# Side-chain swaps in a nanobody against HigA

Our target is a bacterial addiction module antidote protein of the HigA family: MDTTVAEPTTVSEMLSEEFLKPLNITQAELALVMGVSRKVIGQIVNNSRRLSVAEASQLAVLFQTDEDFWINLQASHDRWESRNIIATHHFKPIQALLGAAG

Our starting binder is a nanobody of 122 residues: QVQLQESGGGLVQPGGSLRLSCSASGSISGINAIGWYRQALGKQRELVANIVLRDLKIYIDSVKGRFTISRDNAKNMVYLQMNSLKPEDTAVYFCNAKKLRSRRSPIIEDYWGQGTQVTVSS

Folding the sequences together gives this model.
């Protein structure tokens, strides 16, 4: 696995840098419109909370992106993380583990 | 590809009123934010009022209660009703629209009108 592939944009970076800032929308205003607490928005922006399917869907409607834009963005970062985990954690297929034990 | 044209500026006495209009044309579907900025002589351009997140109206503190933003979707018009005008409201007022280049692009494109002068003086 090639672990030198650059980290893709996070949901946090995309939401804050490419949508909220250019559109002059505060976290409190986004929270109000989404019907969630400001804490939830803060956690998303601080990269300490994953989007739920409902939240990703709301963002797509609110910002007029393709319906799967936010879901795909989160998944793209997940795939990058997975590749790094696999490359550094020498996990084995279950058959190889069972064969080694026996 | 969005064209914006402002009108309605002028000279008014303190306490007076003006209504600014902005006509939007071109590729107007997908606009994420539309509203008004102003720039006083020697100062940076600042937000005045915006319509964002479909229908949320946002105002800076100094104009709350005096200014009202609205739009007429059938006519593709955005308005700024300015009441109780003060000398510090003197500025060039710009209509601004922000939209995604496409539904799959994170690129927000800014579109600006030419500006309309509002002068509040005795």
């Amino acid at each position: 696995m090639d672990t030198t592939v650059a980290e893709p944009t996070t949901v946090s970076e995309m939401l804050s840098e490419e949508f909220l800032k250019p559109l002059n929308i505060t976290q409190a205003e986004l929270a109000l419109v989404m019907g969630v607490s400001r804490k939830v928005i803060g956690q998303i922006v601080n990269n300490s909370r994953r989007l739920s399917v409902a939240e990703a869907s709301q963002l797509a409607v609110l910002f007029q992106t393709d319906e799967d834009f936010w879901i795909n963005l989160q998944a793209s970062h997940d795939r990058w993380e997975s590749r790094n985990i696999i490359a550094t954690h020498h996990f084995k297929p279950i058959q190889a583990l069972l064969g080694a034990a026996g | 590809q969005v064209q914006l044209q402002e009108s309605g500026g002028g000279l008014v006495q303190p306490g007076g009123s003006l209504r600014l209009s902005c006509s939007a044309s071109g590729s107007i579907s997908g606009i994420n934010a539309i509203g008004w900025y102003r720039q006083a002589l020697g100062k940076q351009r600042e937000l005045v009022a915006n319509i964002v997140l479909r229908d949320l109206k946002i105002y800076i503190d100094s104009v709350k209660g005096r200014f009202t933003i609205s739009r007429d979707n059938a006519k593709n018009m955005v308005y700024l009703q300015m009441n109780s005008l003060k000398p510090e409201d003197t500025a060039v007022y710009f209509c601004n629209a922000k939209k995604l280049r496409s539904r799959r692009s994170p690129i927000i494109e800014d579109y600006w009108g030419q500006g309309t002068q509002v002068t509040v003086s005795s």

Let's get to know the site. The target's helices supply nonpolar side chains, including Phe19, Leu23, Val33, Leu62 and Phe63, along with the acidic Glu18 and Glu29. One loop adds Asn24 and Ile25, and another adds Gln64, Thr65 and Asp66.

Every structure and outcome here is computed, and none has been confirmed by experiment. Each candidate is made from, and compared with, the best design so far, which we'll call the parent sequence. Residues are numbered sequentially along each chain, without an antibody numbering scheme.

## L53K

We begin in CDR2 with L53K, which is predicted to bind far worse. The binder's Leu53 sits among the target's Ile25, Leu30, Val33, Leu62 and Phe63, and with lysine there, no reliable complex emerges. The likely problem is the cost of burying a charge among nonpolar groups.

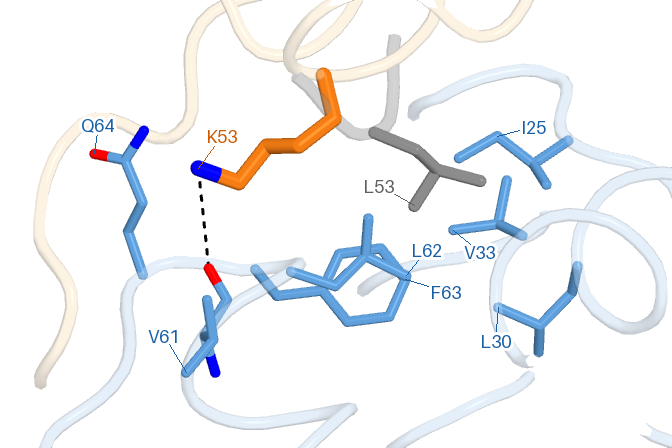
L53K, with the old side chain gray, the new one orange, and target residues including Ile25, Val33 and Phe63 blue. The close-ups each come from a single predicted structure, whose polar contacts are dashed; the discussion ignores those that don't recur across predictions.

## N32S

The CDR1 swap N32S is predicted to bind worse. Asparagine rests against the target's Leu23 and Phe63 and hydrogen-bonds to the Phe63 backbone, whereas serine only grazes Leu23. The neighbouring binder residue, Ile31, also loses its backbone hydrogen bond to target Gln64. Serine seems too short for this space.

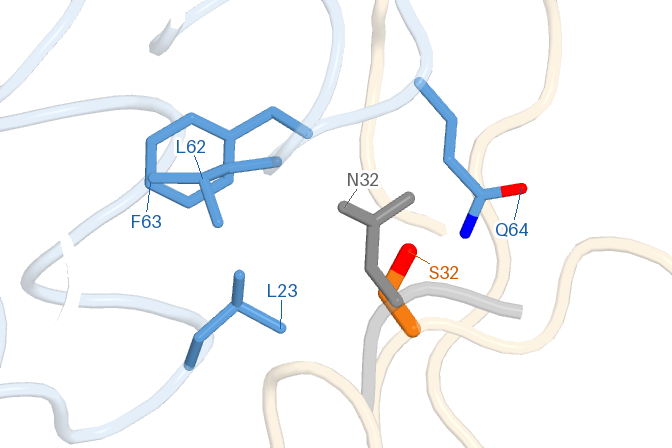
N32S beside the target's Leu23, Phe63 and Gln64.

## K98G/R103K

With K98G/R103K, both in CDR3, the nanobody is predicted to bind far worse. In the parent sequence, Lys98 lies against target Leu23, while Arg103 hydrogen-bonds to the target's backbone and forms a salt bridge with Asp66. The candidate cannot be placed with confidence, and either swap could be responsible.

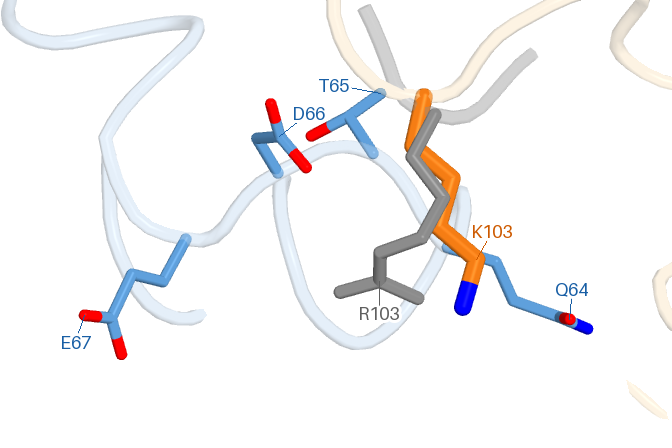
R103K beside the target's Gln64, Thr65, Asp66 and Glu67.

## L56W/K98F

Next comes L56W/K98F, predicted to bind far worse. The binder's Leu56, in CDR2, normally meets target Glu29, and its Lys98 meets target Leu23. Two aromatic rings may crowd these spots, but we have no dependable complex in which to check.

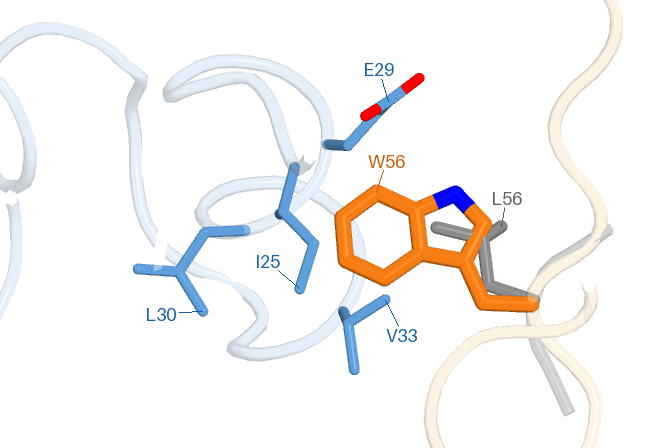
L56W, laid onto the earlier design's pose, near the target's Ile25, Glu29, Leu30 and Val33.

## N32L

The N32L candidate is predicted to bind better, and it becomes the parent sequence. Leucine gives up the hydrogen bond to the target's Phe63 backbone, keeps the packing against Leu23 and Phe63, and adds contact with Gln64. On this largely nonpolar surface, a good hydrophobic fit appears to be worth more than that hydrogen bond.

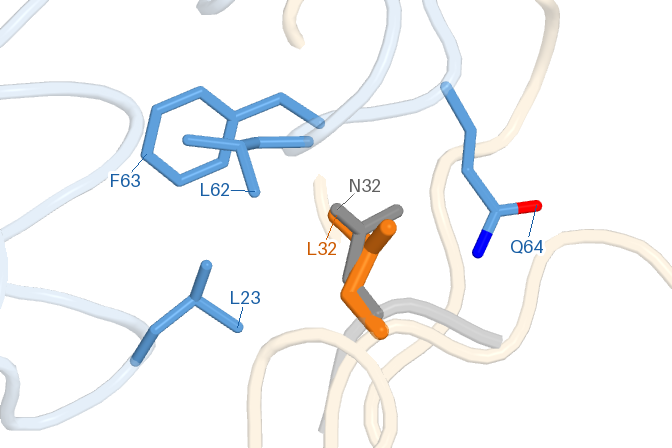
N32L among the target's Leu23, Leu62, Phe63 and Gln64.

## L53Y

Back in CDR2, L53Y is predicted to bind worse. Leucine reaches the target's Ile25, Val33, Leu62 and Phe63, but tyrosine retains only Val33 and Leu62. The bond from binder Ile31 to target Gln64 goes too. Taken with the lysine result, this suggests a pocket suited to a compact, wholly nonpolar side chain.

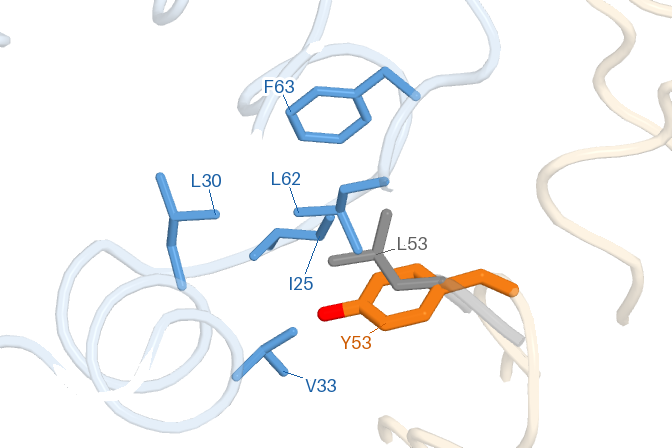
L53Y with the target's Ile25, Leu30, Val33, Leu62 and Phe63.

## L32T

L32T gives a candidate that is predicted to bind far worse. Where leucine lies against the target's Leu23, Phe63 and Gln64, threonine yields no trustworthy arrangement of the two proteins. Like serine, it is short and polar, so it probably cannot cover this surface.

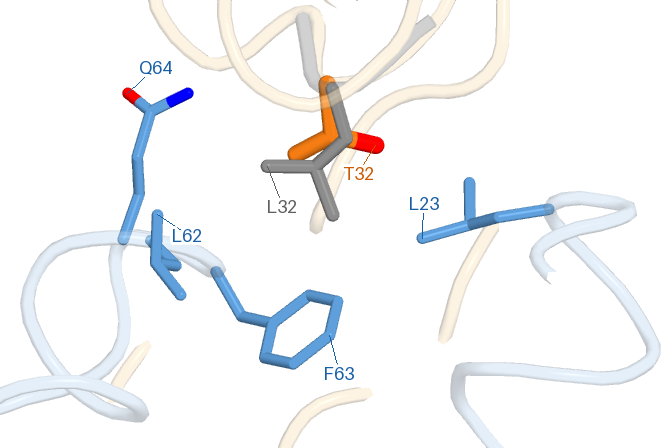
L32T next to the target's Leu23, Phe63 and Gln64.

## K98V

What about K98V alone? It is predicted to bind far worse. Lysine spans the target's Pro22 and Leu23, valine reaches only Leu23, and binder Ile108 loses its own contact with Leu23. Remember that lysine carries a long hydrocarbon stem beneath its charge. That reach may be what valine lacks.

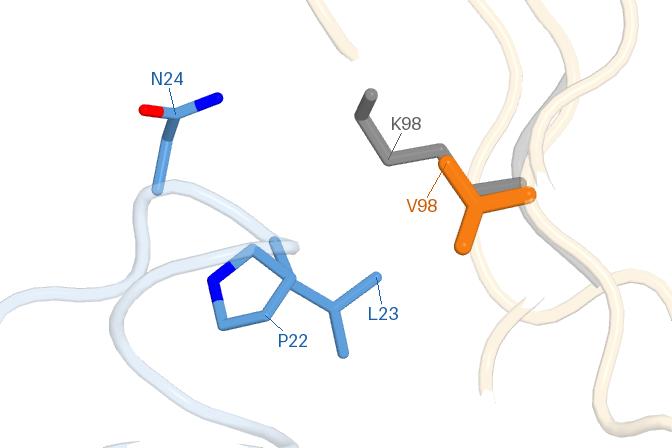
K98V facing the target's Pro22, Leu23 and Asn24.

## L56I/P106Y

The pair L56I/P106Y is predicted to bind far worse. Yet isoleucine still meets the target's Glu29 and Val33, and tyrosine, in CDR3, keeps proline's partners Met14, Glu18 and Phe19. Binder Leu53 does lose target Val33, but the contacts hardly explain so large a drop.

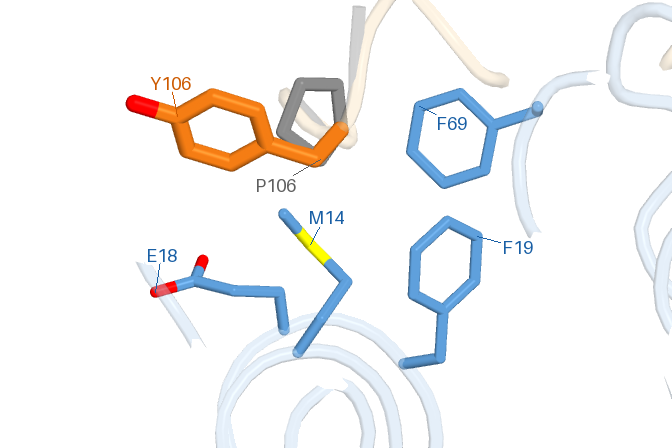
P106Y with the target's Met14, Glu18, Phe19 and Phe69.

## R54L/I107G

R54L/I107G is predicted to bind better, so we carry both swaps forward. Binder position 54, in CDR2, has no lasting target contact before or after. In CDR3, Gly107 brushes target Glu18, where isoleucine had no stable partner, and Ile108 gains target Pro22. Glycine may let the loop settle closer, although we cannot separate the two swaps.

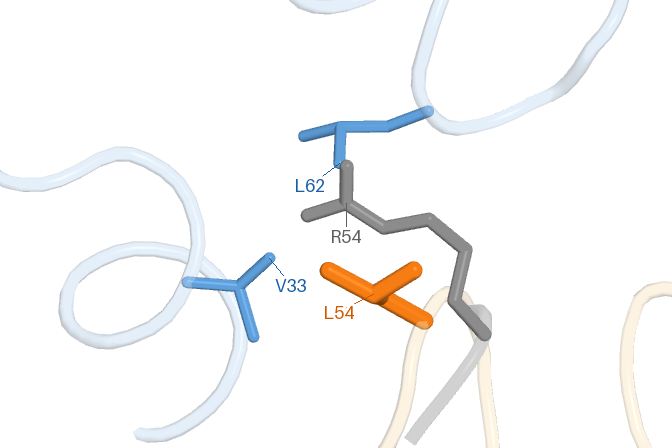
R54L near the target's Val33 and Leu62.

## I31S/L56T

With I31S/L56T, we get a candidate that is predicted to bind worse. At binder position 31, the backbone hydrogen bond to target Gln64 fades to a faint touch. At 56, threonine keeps target Glu29 but loses Val33. Both swaps bring in smaller, more polar side chains, and either loss could matter.

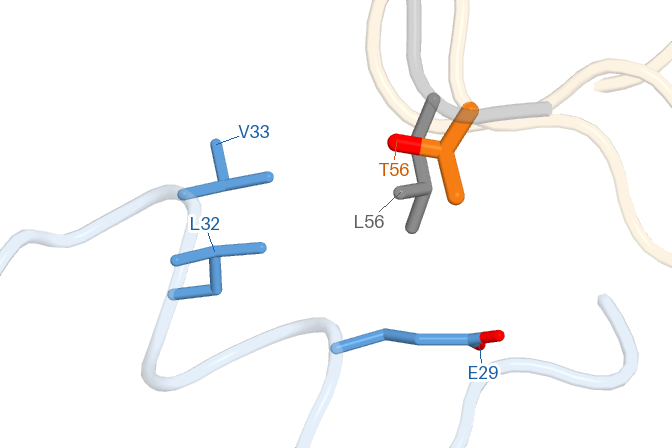
L56T beside the target's Glu29, Leu32 and Val33.

## I28T/G30L

The CDR1 pair I28T/G30L is predicted to bind better and joins the parent sequence. Binder position 28 makes no persistent contact either way, and position 30 trades a backbone hydrogen bond to target Gln64 for a glancing touch. The gains lie elsewhere: binder Leu32 now reaches target Phe19, and binder Leu53 reaches target Leu30. Perhaps the pair acts indirectly, by adjusting how the loops sit.

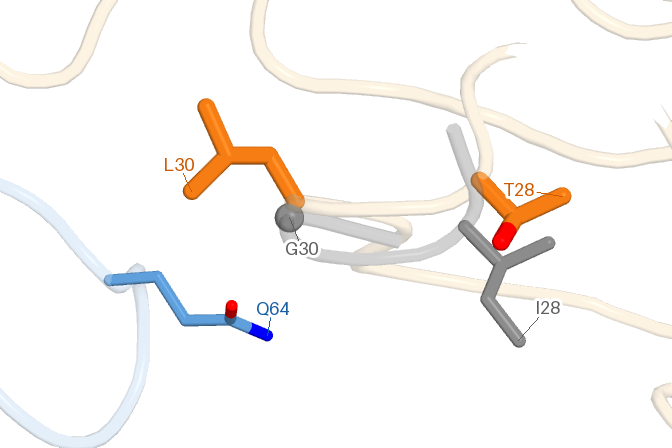
G30L and I28T with the target's Gln64.

## L30Y/L56S

Now take L30Y/L56S, which is predicted to bind far worse. Tyrosine makes fuller contact with target Gln64, but serine loses Glu29 and only skims Val33. The binder's Leu32 and Leu53 give up the contacts they just gained, and Ile31 loses its hydrogen bond. These losses apparently outweigh the added packing.

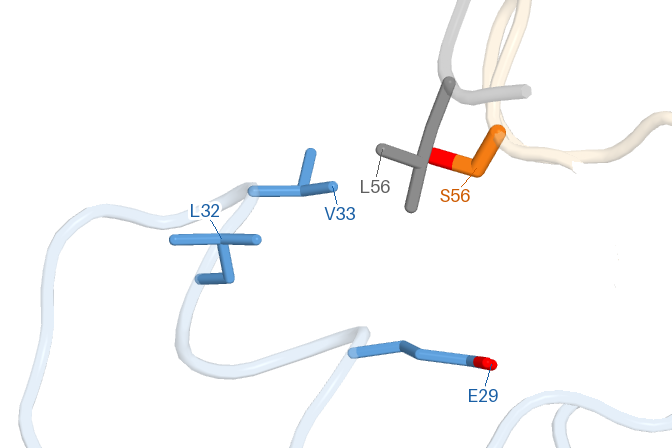
L56S near the target's Glu29, Leu32 and Val33.

## L32F/V52M

The L32F/V52M candidate is predicted to bind far worse. In the parent sequence, Leu32 fits against the target's Phe19, Leu23, Phe63 and Gln64, while Val52, in CDR2, rests on target Ile25. Enlarging both leaves no convincing complex. Crowding is plausible, though we cannot say at which position.

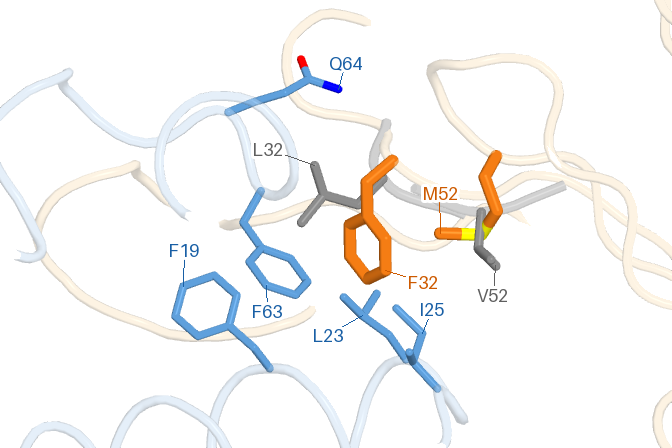
L32F and V52M, laid onto the earlier design's pose, with the target's Phe19, Leu23, Ile25, Phe63 and Gln64.

## K98S

On its own, K98S is predicted to bind worse. Serine scarcely reaches target Leu23, which lysine lies against. The binder's Leu53 also loses target Leu30, and its Leu54 loses a contact with target Leu62 that the parent sequence now has. Reach again seems useful, but length cannot be everything, since valine produces the larger drop in its own background.

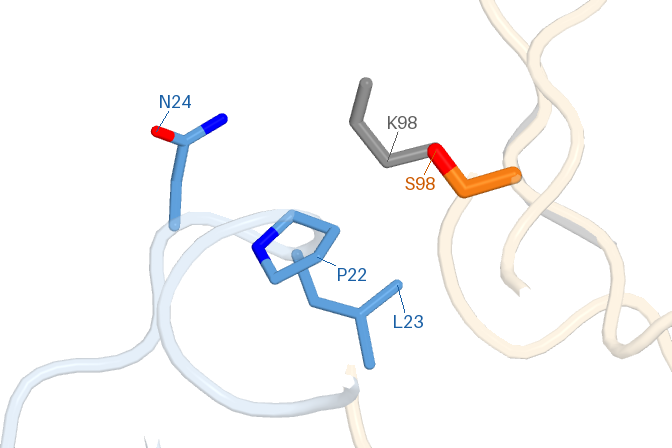
K98S opposite the target's Pro22, Leu23 and Asn24.

## L30Y/N50L

Combine L30Y/N50L, and the nanobody is predicted to bind worse. Tyrosine settles against target Gln64, and position 50, in CDR2, exchanges a faint touch on target Leu23 for packing against Asn24. However, binder Ile31 loses its hydrogen bond, Leu32 loses target Phe19, and Leu53 loses target Leu30. Both candidates containing L30Y share these losses, which casts suspicion on tyrosine without isolating it.

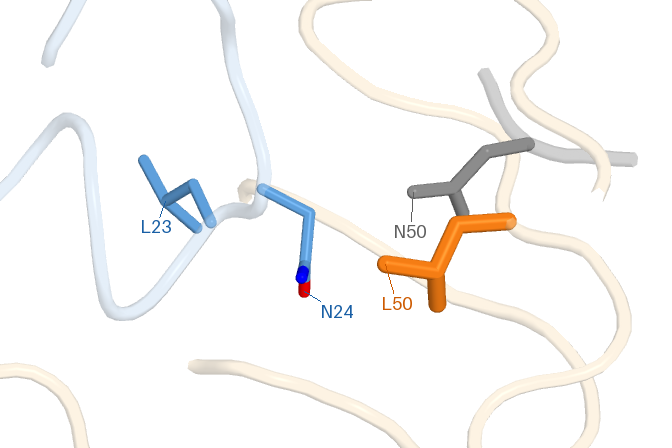
N50L beside the target's Leu23 and Asn24.

## V52D/I58L

Within CDR2, V52D/I58L is predicted to bind far worse. Valine ordinarily covers target Ile25 and isoleucine meets target Glu29, but this candidate's placement is too uncertain to read. An aspartate facing nonpolar Ile25 is a likely liability, though the swap at 58 may contribute.

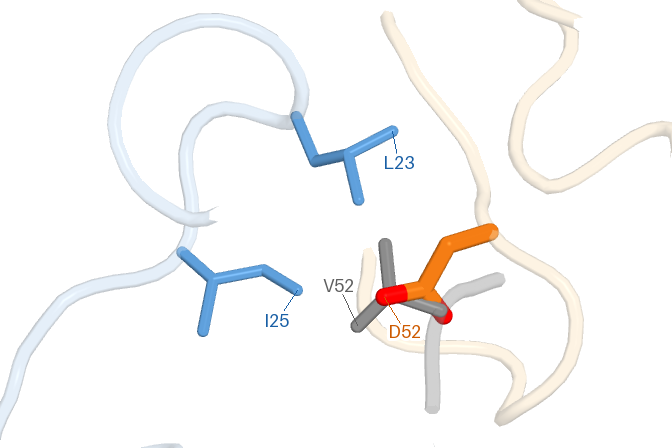
V52D near the target's Leu23 and Ile25.

## L32F/L53N

L32F/L53N is predicted to bind far worse. The two original leucines cover much of the target's nonpolar patch, both touching Phe63, and without them no credible complex forms. Phenylalanine may be too bulky, asparagine too polar, or both.

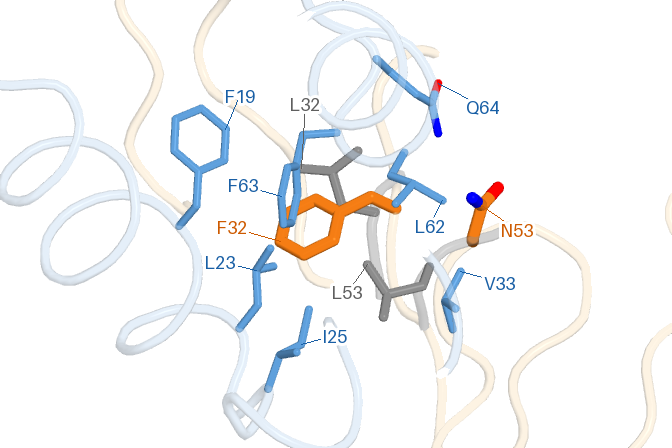
L53N and L32F, laid onto the earlier design's pose, with target residues including Phe19, Leu23, Ile25 and Phe63.

## L54F/L100R

The L54F/L100R candidate is predicted to bind about as well as the parent sequence, which we keep. Phenylalanine extends from target Leu62 to Val61 and Gln64. Arginine, in CDR3, retains target Phe19, loses Thr65, and hydrogen-bonds to the backbone of Phe63 and Gln64. Meanwhile, binder Leu32 loses target Phe19, and binder Leu53 loses target Leu30 and Val33. The gains and losses seem to cancel.

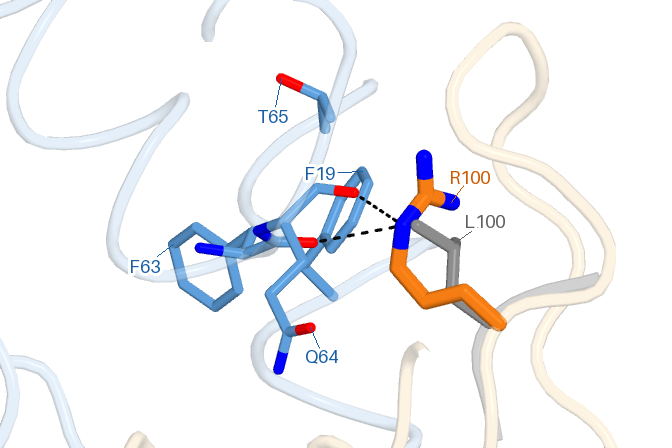
L100R among the target's Phe19, Phe63, Gln64 and Thr65.

## The resulting design and what the target wants

The best design overall carries I28T/G30L/N32L/R54L/I107G: QVQLQESGGGLVQPGGSLRLSCSASGSTSLILAIGWYRQALGKQRELVANIVLLDLKIYIDSVKGRFTISRDNAKNMVYLQMNSLKPEDTAVYFCNAKKLRSRRSPGIEDYWGQGTQVTVSS

It is predicted to bind far better than the starting nanobody, and its interface is modelled with confidence.

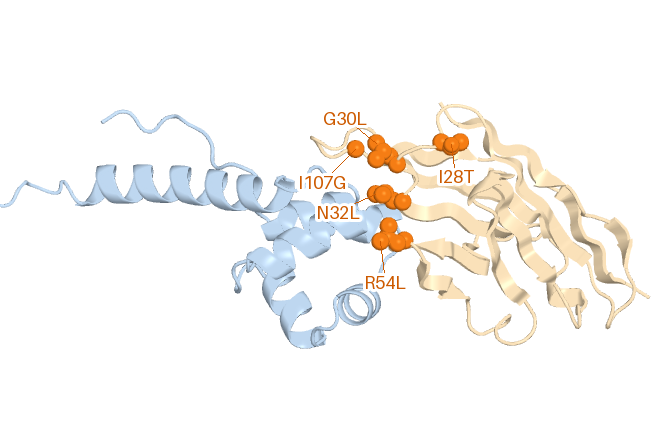
The whole final complex, with the target pale blue, the binder pale orange, and side chains that differ from the start as orange spheres.

So what do the predictions favor? First, they favor leucines at binder positions 32 and 53, covering the nonpolar surface around target Phe63. Single swaps support both: leucine outperforms asparagine, serine and threonine at 32, and lysine and tyrosine at 53. At 98, they favor the long lysine over valine or serine, lying against target Leu23.

Around that centre, the binder's Val52, Leu56 and Ile58 offer aliphatic surfaces to the target's Ile25, Glu29 and Val33, while Leu100, Pro106 and Ile108 extend the packing through CDR3. Polar links join binder Tyr37 to target Asn24, the Ile31 backbone to Gln64, and Arg103 and Arg104 to Asp66. These look worth preserving, although none is tested alone. Likewise, R54L/I107G and I28T/G30L are supported only as pairs.

Finally, the predictions argue against putting charges or short polar side chains on the nonpolar patch, and against aromatic replacements for its two central leucines. They also give little reward for new contacts at the edge when those leucines lose contacts in exchange.